# Varying a minibinder against a Halobacteriales SWIM domain protein

The target is a zinc finger SWIM domain-containing protein from Halobacteriales.

Target sequence: MSTTTSYDDALATRPFKHAIDRRDRRALSERLVVLEHGPDVYRVYSEDGTEYLVDIRTPSCTCPDFMYRDADCKHIRRARIEAGEHDLDSLAATVDGTIEKLDDHIANLAAQRAELVRLQRDIDRFGDDA

Starting binder sequence: NEEEMNREVTRTYIGIYFDRRTGRTERVSIRAPIKKKELEEYRRDYERWFRRVLSRFGEFRKLIVEEEQ

The predicted pose of the binder on its target:
């Protein structure tokens, strides 16, 4: 038997928001404004008003995340989402699966808590006679 | 002051190009945070980026960089 089950308890309380790629989460949740500039090219404004130009064809973006990290940044992902070209079905399936796992952990923790509450009552029956 | 050397400043980059669809010289303006120590390198990278992307719409002319106060 290699390890304890304490990791299972930690997983039940651990936030699952990292189950989705960080850039996808930010593309969906941040207050970005997307305006079409021309075919396949979009102007994307961040919450502070900073403007980026996004080409969804290659794709590419003027933001530092893309220019120097060669990654599909949140601006590219958001522009693709608004153009109908991002795989939202795969993301939704991952979120649904993560929610199911979390619901299972919540049910398990609730059962453990109920068992401890019952034990508490059992101990109280043997209260100090002295 | 290490925080100041790594501090980002916002620059406005303006790509000037001839657009075949409109038949006019057009401009695209973007703002980007740039580390103070790398301003010239960023200018060259943005010129290359604008040239590549805007050439799909016509003919890239030049990049203008405006400093913010």
């Amino acid at each position: 038997m290699s390890t304890t089950t304490s990791y299972d308890d930690a997983l039940a309380t651990r936030p699952f928001k990292h189950a989705i790629d960080r850039r996808d989460r930010r593309a969906l949740s941040e207050r970005l404004v997307v305006l079409e500039h021309g075919p396949d090219v979009y102007r994307v404004y961040s919450e502070d008003g900073t403007e980026y130009l996004v080409d969804i064809r290659t794709p590419s973006c003027t933001c530092p995340d893309f220019m120097y990290r060669d990654a599909d940044c949140k601006h590219i992902r958001r522009a693709r989402i608004e153009a109908g070209e991002h795989d939202l079905d795969s993301l939704a399936a991952t979120v649904d699966g993560t929610i199911e796992k979390l619901d299972d952990h919540i049910a398990n923790l609730a059962a453990q808590r109920a068992e401890l509450v019952r034990l508490q009552r059992d101990i109280d029956r043997f209260g100090d006679d002295a | 002051n290490e925080e100041e050397m790594n501090r980002e400043v916002t620059r406005t980059y303006i790509g000037i190009y001839f657009d075949r669809r409109t038949g006019r010289t057009e401009r695209v303006s973007i703002r980007a945070p740039i580390k103070k120590k790398e301003l010239e390198e960023y200018r060259r990278d943005y010129e290359r980026w604008f040239r590549r992307v805007l050439s799909r719409f016509g003919e890239f002319r030049k990049l203008i960089v405006e400093e913010e106060q």

Every structure and binding outcome described here is computed, not measured.

## Candidate 1: R56Y

Each change is made on the template, the best design so far, initially the starting binder. Arg56, in the binder's second helix, forms a salt bridge with target Asp55 and lies against the like-charged target Arg57. With R56Y, the predicted interaction suffers.

No reliable bound arrangement emerges. Tyrosine has no positive charge, so losing the salt bridge may cost more than easing the repulsion saves.

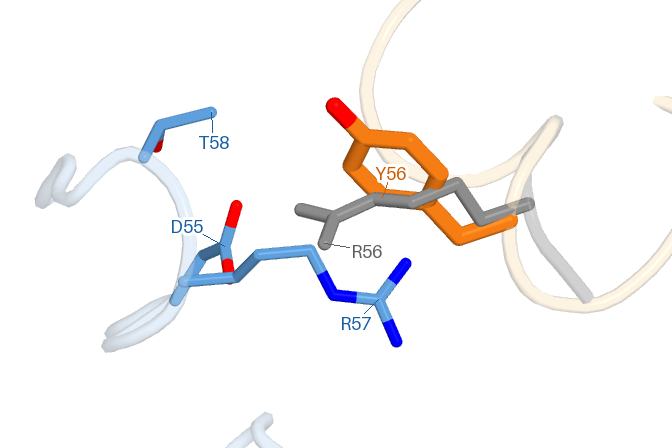
R56Y laid onto the template's pose, with the old side chain gray, the new one orange, and target Asp55, Arg57 and Thr58 blue. These views use one predicted model apiece and draw its polar contacts as dashes; the discussion ignores those that don't recur across predictions.

## Candidate 2: R56K

R56K replaces the same arginine, the partner of target Asp55, with another positive residue. We'd expect weaker binding than the template's.

The binder again cannot be placed with confidence. Charge alone seems insufficient: arginine's flat guanidinium group reaches farther and offers more hydrogen bonds than lysine's amine.

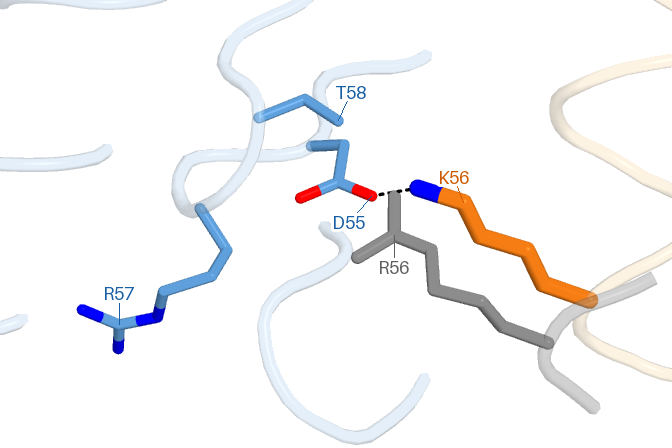
R56K beside target Asp55, Arg57 and Thr58.

## Candidate 3: V28F

Val28, on the binder's second strand, rests against target Leu53. The binder with V28F is a weaker predicted hit than the template.

Its position on the target is uncertain. Both residues are hydrophobic, so the likelier problem is fitting a large, rigid ring into valine's space.

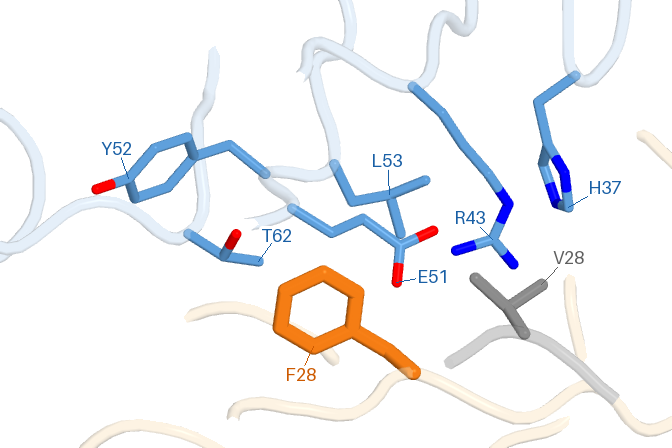
V28F among target His37, Arg43, Tyr52 and Leu53.

## Candidate 4: F57H

Phe57, in the binder's second helix, contacts target His37, Pro39 and Val41. For F57H, the computed result is weaker binding.

There is no dependable complex to inspect, but the more polar histidine probably suits the nonpolar proline and valine poorly.

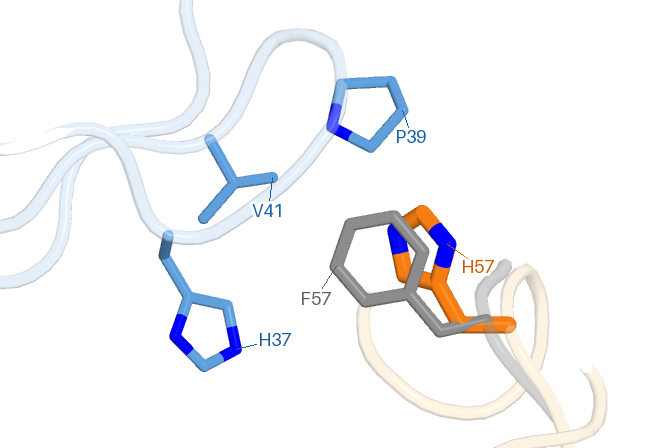
F57H laid onto the template's pose, near target His37, Pro39 and Val41.

## Candidate 5: D45F

Asp45, in the binder's second helix, hydrogen-bonds to target Tyr68. With D45F, the modelled interaction benefits, and this variant becomes the template.

Phe45 settles against target Thr62, Phe66 and Met67, a largely nonpolar patch that plausibly prefers a ring to a carboxylate. Binder Glu38 takes over bonding to target Tyr68, while binder Glu41 and Tyr42 replace Tyr46 against target Met67. A backbone hydrogen bond between binder Arg31 and target Glu51 is lost.

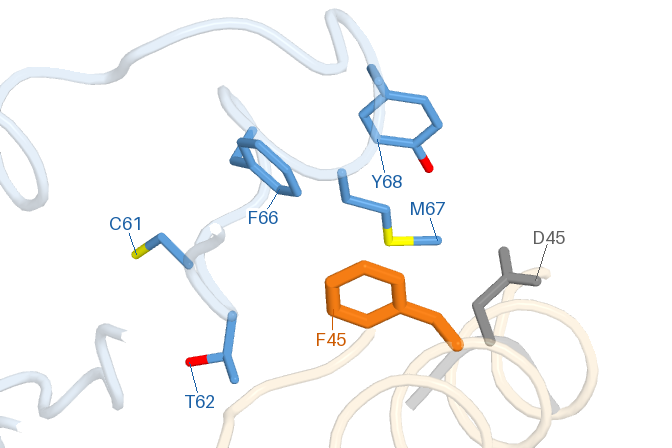
D45F with target Thr62, Phe66, Met67 and Tyr68.

## Candidate 6: W49Y

One helical turn along, binder Trp49 covers target Leu53, Val54, Cys61 and Thr62 and hydrogen-bonds to target Ser60. For W49Y, we'd expect far weaker binding than the template's.

The prediction yields no convincing complex. Tyrosine is also aromatic, but the hydroxyl projecting from its tip may fit badly where tryptophan presents a ring NH.

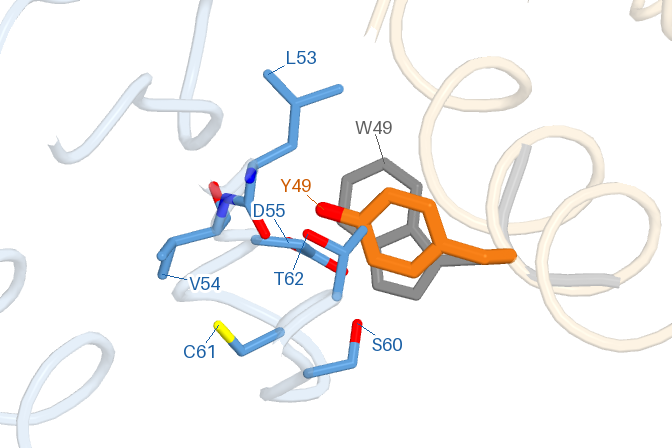
W49Y laid onto the template's pose, by target Leu53, Ser60, Cys61 and Thr62.

## Candidate 7: Y17M

Tyr17, on the binder's first strand, only grazes target His37 in this template, although the two share a hydrogen bond in the starting design. The Y17M binder is predicted to be a much weaker hit.

Its placement is unresolved, and so slight a contact does not explain so large a loss. The tyrosine may help support the binder's own fold.

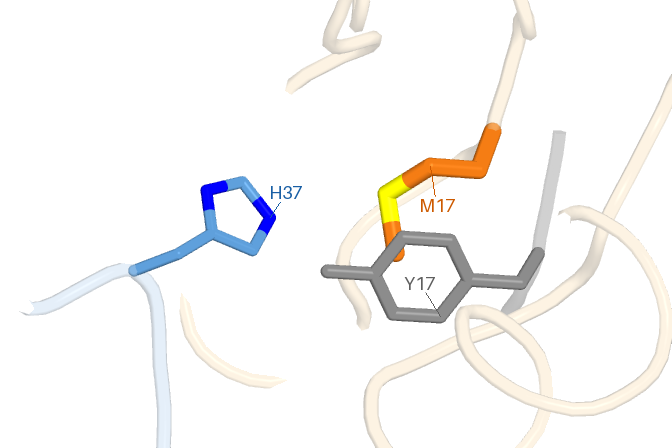
Y17M next to target His37.

## Candidate 8: R56K

R56K now comes on the template carrying Phe45, where binder Arg56 still pairs with target Asp55 beside target Arg57. Computed binding is far weaker.

Once more, no trustworthy arrangement appears. A loss in both backgrounds strengthens the inference that arginine's shape matters along with its charge.

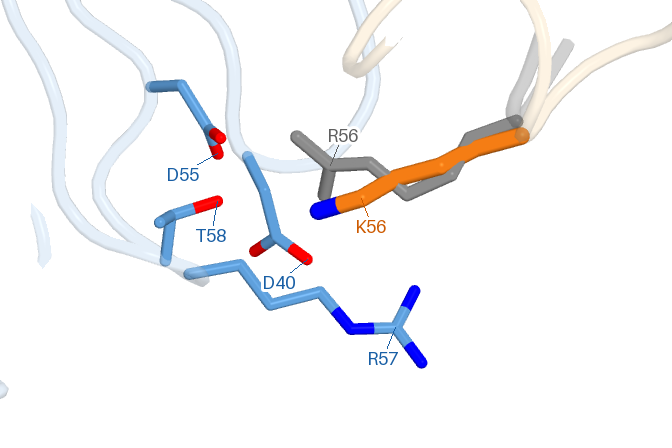
R56K laid onto the template's pose, near target Asp40, Asp55, Arg57 and Thr58.

## Candidate 9: F50N

Phe50, in the binder's second helix, leans on target Leu53. With F50N, the predicted interaction benefits greatly, and the change joins D45F in the template.

Asn50 has no consistent contact with the target. Elsewhere, binder Arg31 regains its backbone bond to target Glu51, and also touches target Gly49 and hydrogen-bonds to its backbone. Binder Glu41 leaves target Met67. The gain seems indirect: removing a bulky ring may let the binder's second strand seat better.

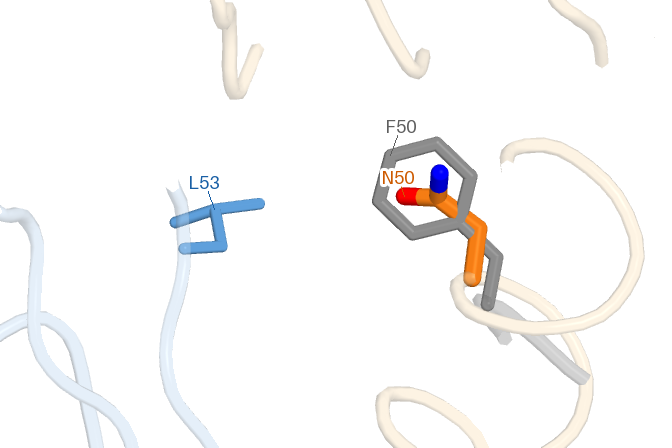
F50N and target Leu53.

## Candidate 10: R31A

Arg31, on the binder's second strand, now lies against target Gly49 and Glu51, hydrogen-bonding to both backbones. For R31A, we'd expect binding to be weaker than the template's.

Ala31 merely brushes target Thr50, Glu51 and Tyr52, although binder Ile34 gains contact with target Pro64. Alanine could make the backbone-to-backbone bond, yet that disappears too, suggesting that the long side chain helps hold the strands together.

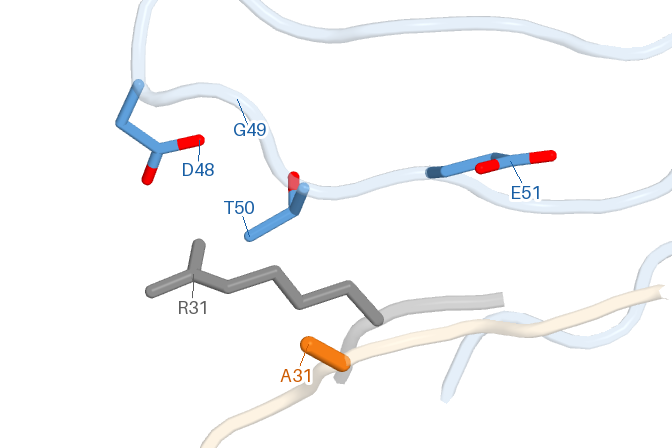
R31A alongside target Asp48, Gly49, Thr50 and Glu51.

## Candidate 11: Y46L

Tyr46, in the binder's second helix, sits against target Thr62. The binder with Y46L is a stronger predicted hit and becomes the template.

Leu46 keeps that contact while the binder's second strand adjusts. Its Ser29 hydrogen-bonds to target Glu51, its Ile30 trades target Glu51 and Tyr52 for Thr62, and its Ala32 reaches target Pro64. Binder Arg31 stops packing against target Gly49. As at position 50, a smaller side chain may give the strand room to settle.

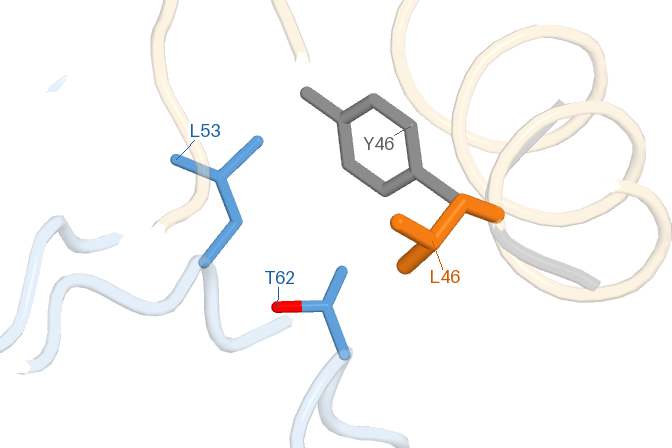
Y46L near target Leu53 and Thr62.

## Candidate 12: W49N

Binder Trp49 now spans target Leu53 to Asp55 and Ser60 to Thr62, still hydrogen-bonding to the serine. Binding computed for W49N is far weaker.

Asn49 keeps the hydrogen bond but loses the packing. New contacts from binder Val53 to target Val41 and binder Leu54 to target Leu53 do not compensate. The bond alone apparently cannot replace a broad ring face.

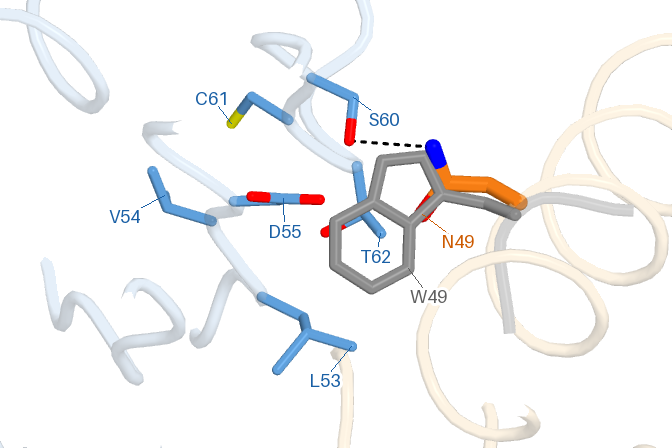
W49N amid target Leu53, Asp55, Ser60 and Thr62.

## Candidate 13: F45Y

Binder Phe45 occupies the patch formed by target Thr62, Phe66 and Met67. With F45Y, the modelled interaction is essentially unaffected, and the template stays.

Tyr45 still touches target Thr62 and Met67, loses Phe66, and hydrogen-bonds to the target's Cys61 backbone. The gain and loss may cancel, with the ring doing the main work in both versions.

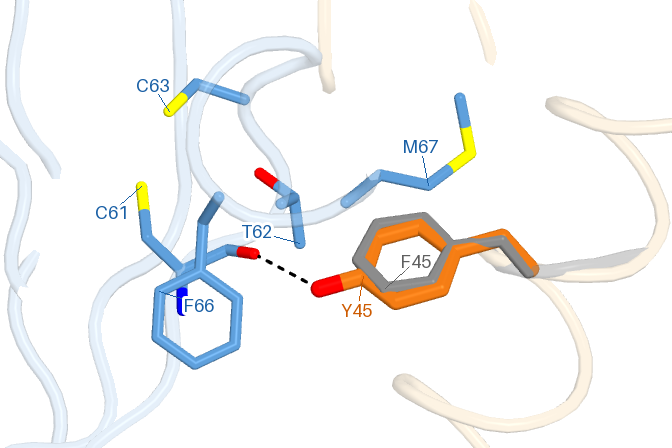
F45Y with target Cys61, Thr62, Phe66 and Met67.

## Candidate 14: W49F

W49F removes the ring NH through which binder Trp49 bonds to target Ser60. We'd expect binding on par with the template's, so tryptophan stays.

Phe49 contacts target Leu53, Ser60, Cys61 and Thr62 without that bond. Binder Val53 gains target Val41, and binder Tyr42 loses target Pro64. Set beside the asparagine result, this suggests that ring packing matters more than the hydrogen bond.

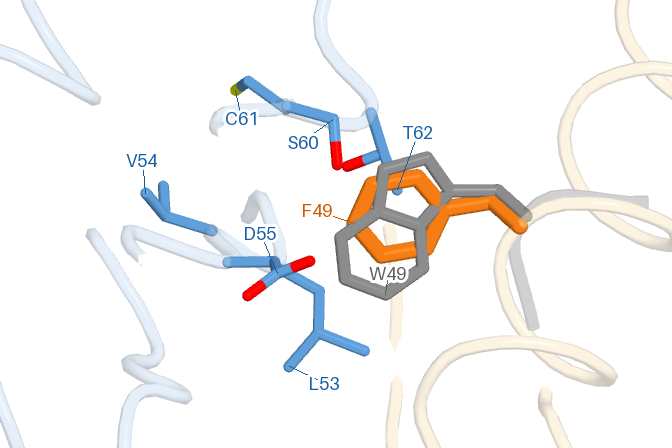
W49F by target Leu53, Ser60, Cys61 and Thr62.

## Candidate 15: F57L

Binder Phe57 still lies on target His37, Pro39 and Val41. The F57L binder is a comparable predicted hit and is not carried forward.

Leu57 only skims those residues and target Gly38, and binder Arg56 loses a hydrogen bond to target Thr58. Since histidine fares worse, albeit on an earlier template, nonpolar character may matter more here than a ring.

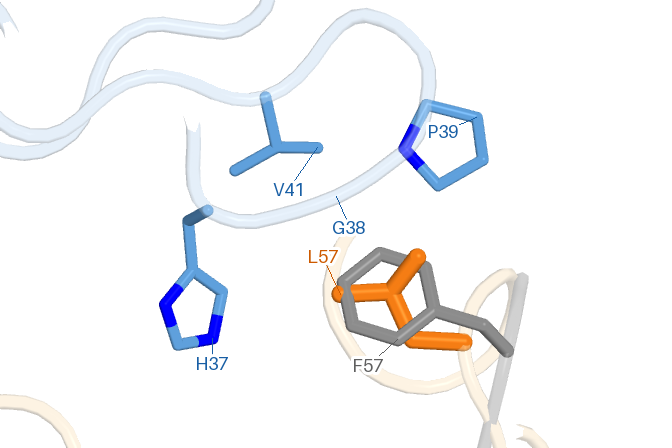
F57L beside target His37, Gly38, Pro39 and Val41.

## Candidate 16: A32N

Ala32, on the binder's second strand, touches target Tyr52 and Pro64. Computed binding for A32N is about unaltered, so alanine remains.

Asn32 keeps both contacts, while packing lapses between binder Ile34 and target Pro64 and between binder Glu38 and target Tyr68. The site seems open enough for a small amide, which finds no hydrogen-bond partner on the target.

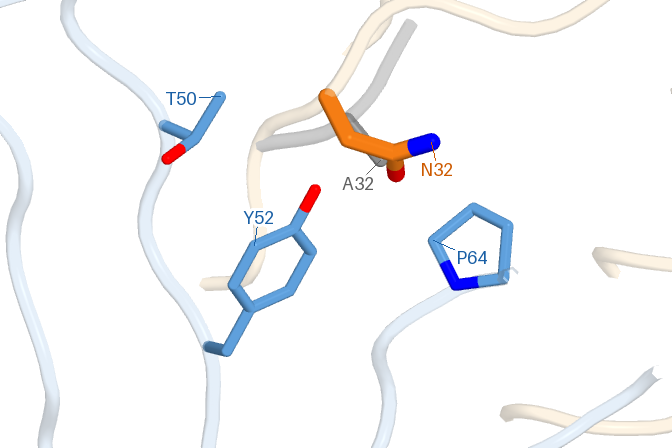
A32N near target Thr50, Tyr52 and Pro64.

## Candidate 17: W49H

W49H puts a smaller, more polar ring where binder Trp49 bridges the target's Leu53 and Ser60 segments. The predicted interaction is largely unaffected, and the template is retained.

His49 contacts target Leu53, Ser60, Cys61 and Thr62 and keeps the serine hydrogen bond. Binder Val53 and Leu54 gain target Val41 and Leu53 respectively, while binder Tyr42 loses target Pro64. Several rings evidently fit. Tyrosine's poor result may reflect its protruding hydroxyl or its earlier template, which still carries Tyr46 and Phe50.

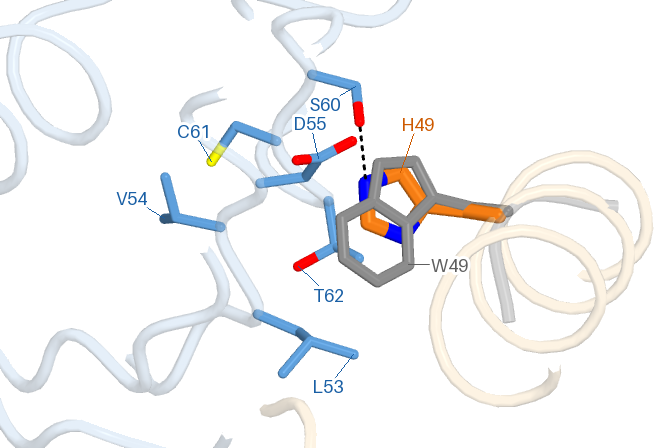
W49H among target Leu53, Ser60, Cys61 and Thr62.

## Candidate 18: V28L

Binder Val28 now touches both His37 and Leu53 of the target. For V28L, we'd expect binding much like the template's, and valine is kept.

Leu28 preserves both contacts, though binder Arg56 loses its bond to target Thr58. A flexible aliphatic chain may fit where phenylalanine does not, although those changes are tested on different templates.

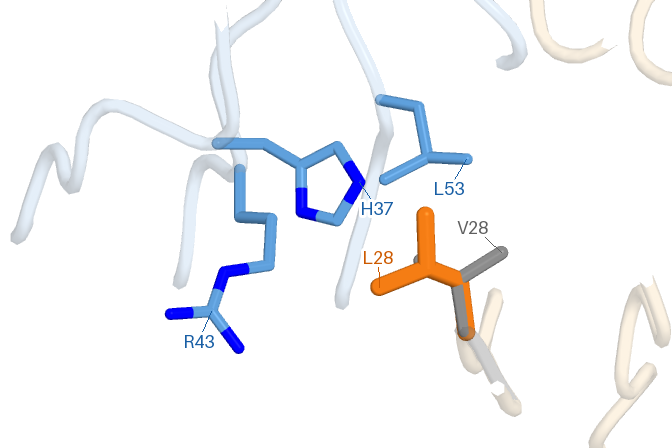
V28L with target His37, Arg43 and Leu53.

## Candidate 19: V53H

Val53, in the binder's second helix, rests on target Asp55. The V53H binder is predicted to be a comparable hit, leaving the template as it is.

His53 hydrogen-bonds to target Asp55 and also touches target Thr58. However, bonds from binder Arg52 to target Ser60 and binder Arg56 to target Thr58 disappear, as does binder Phe45's contact with target Phe66. The new interactions probably just offset those lost.

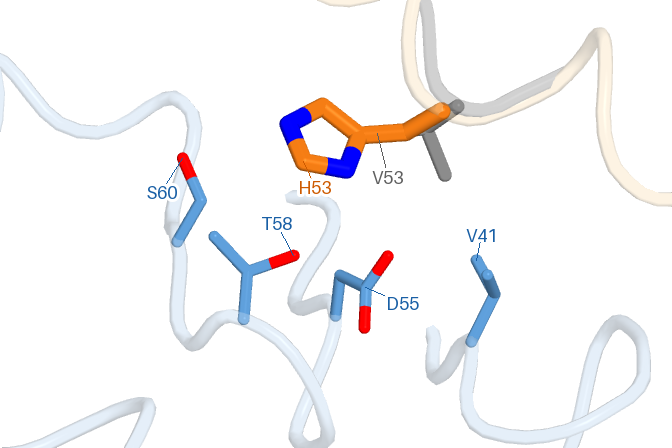
V53H near target Val41, Asp55, Thr58 and Ser60.

## What this target wants from a binder

The best design carries D45F, Y46L and F50N. Its interface is confidently modelled, and its predicted binding is far better than the starting binder's.

Final binder sequence: NEEEMNREVTRTYIGIYFDRRTGRTERVSIRAPIKKKELEEYRRFLERWNRRVLSRFGEFRKLIVEEEQ

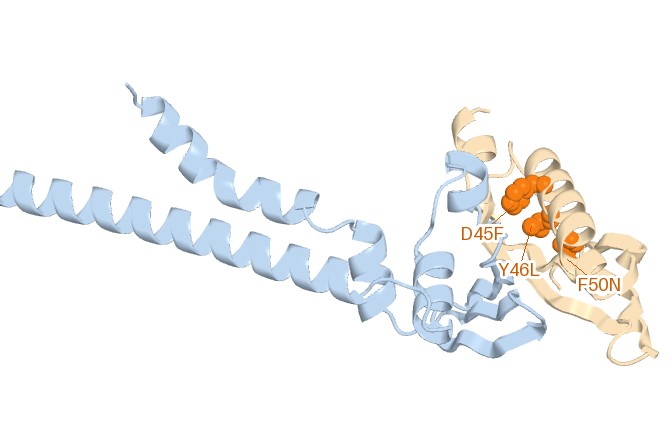
The whole final complex, with the target pale blue, the binder pale orange, and the side chains from D45F, Y46L and F50N as orange spheres.

The predictions favor a binder that presents a helix and a strand together. On the helix, position 45 prefers phenylalanine or tyrosine against target Thr62 and Met67. Position 49 wants tryptophan, phenylalanine or histidine between target Leu53 and Ser60. Position 56 favors arginine opposite target Asp55, and position 57 a hydrophobic residue by target Pro39 and Val41. Leucine at 46 and asparagine at 50 do better than the larger aromatics they replace.

On the binder's strands, the predictions favor valine or leucine at 28 against target Leu53, arginine at 31 along target Gly49 and Glu51, and tyrosine at 17 near target His37.

In the backgrounds tested, they disfavor methionine at binder position 17, phenylalanine at 28, alanine at 31, asparagine or tyrosine at 49, lysine or tyrosine at 56, and histidine at 57. A new hydrogen bond from Tyr45 or His53 brings no predicted advantage, probably because other contacts are lost in exchange.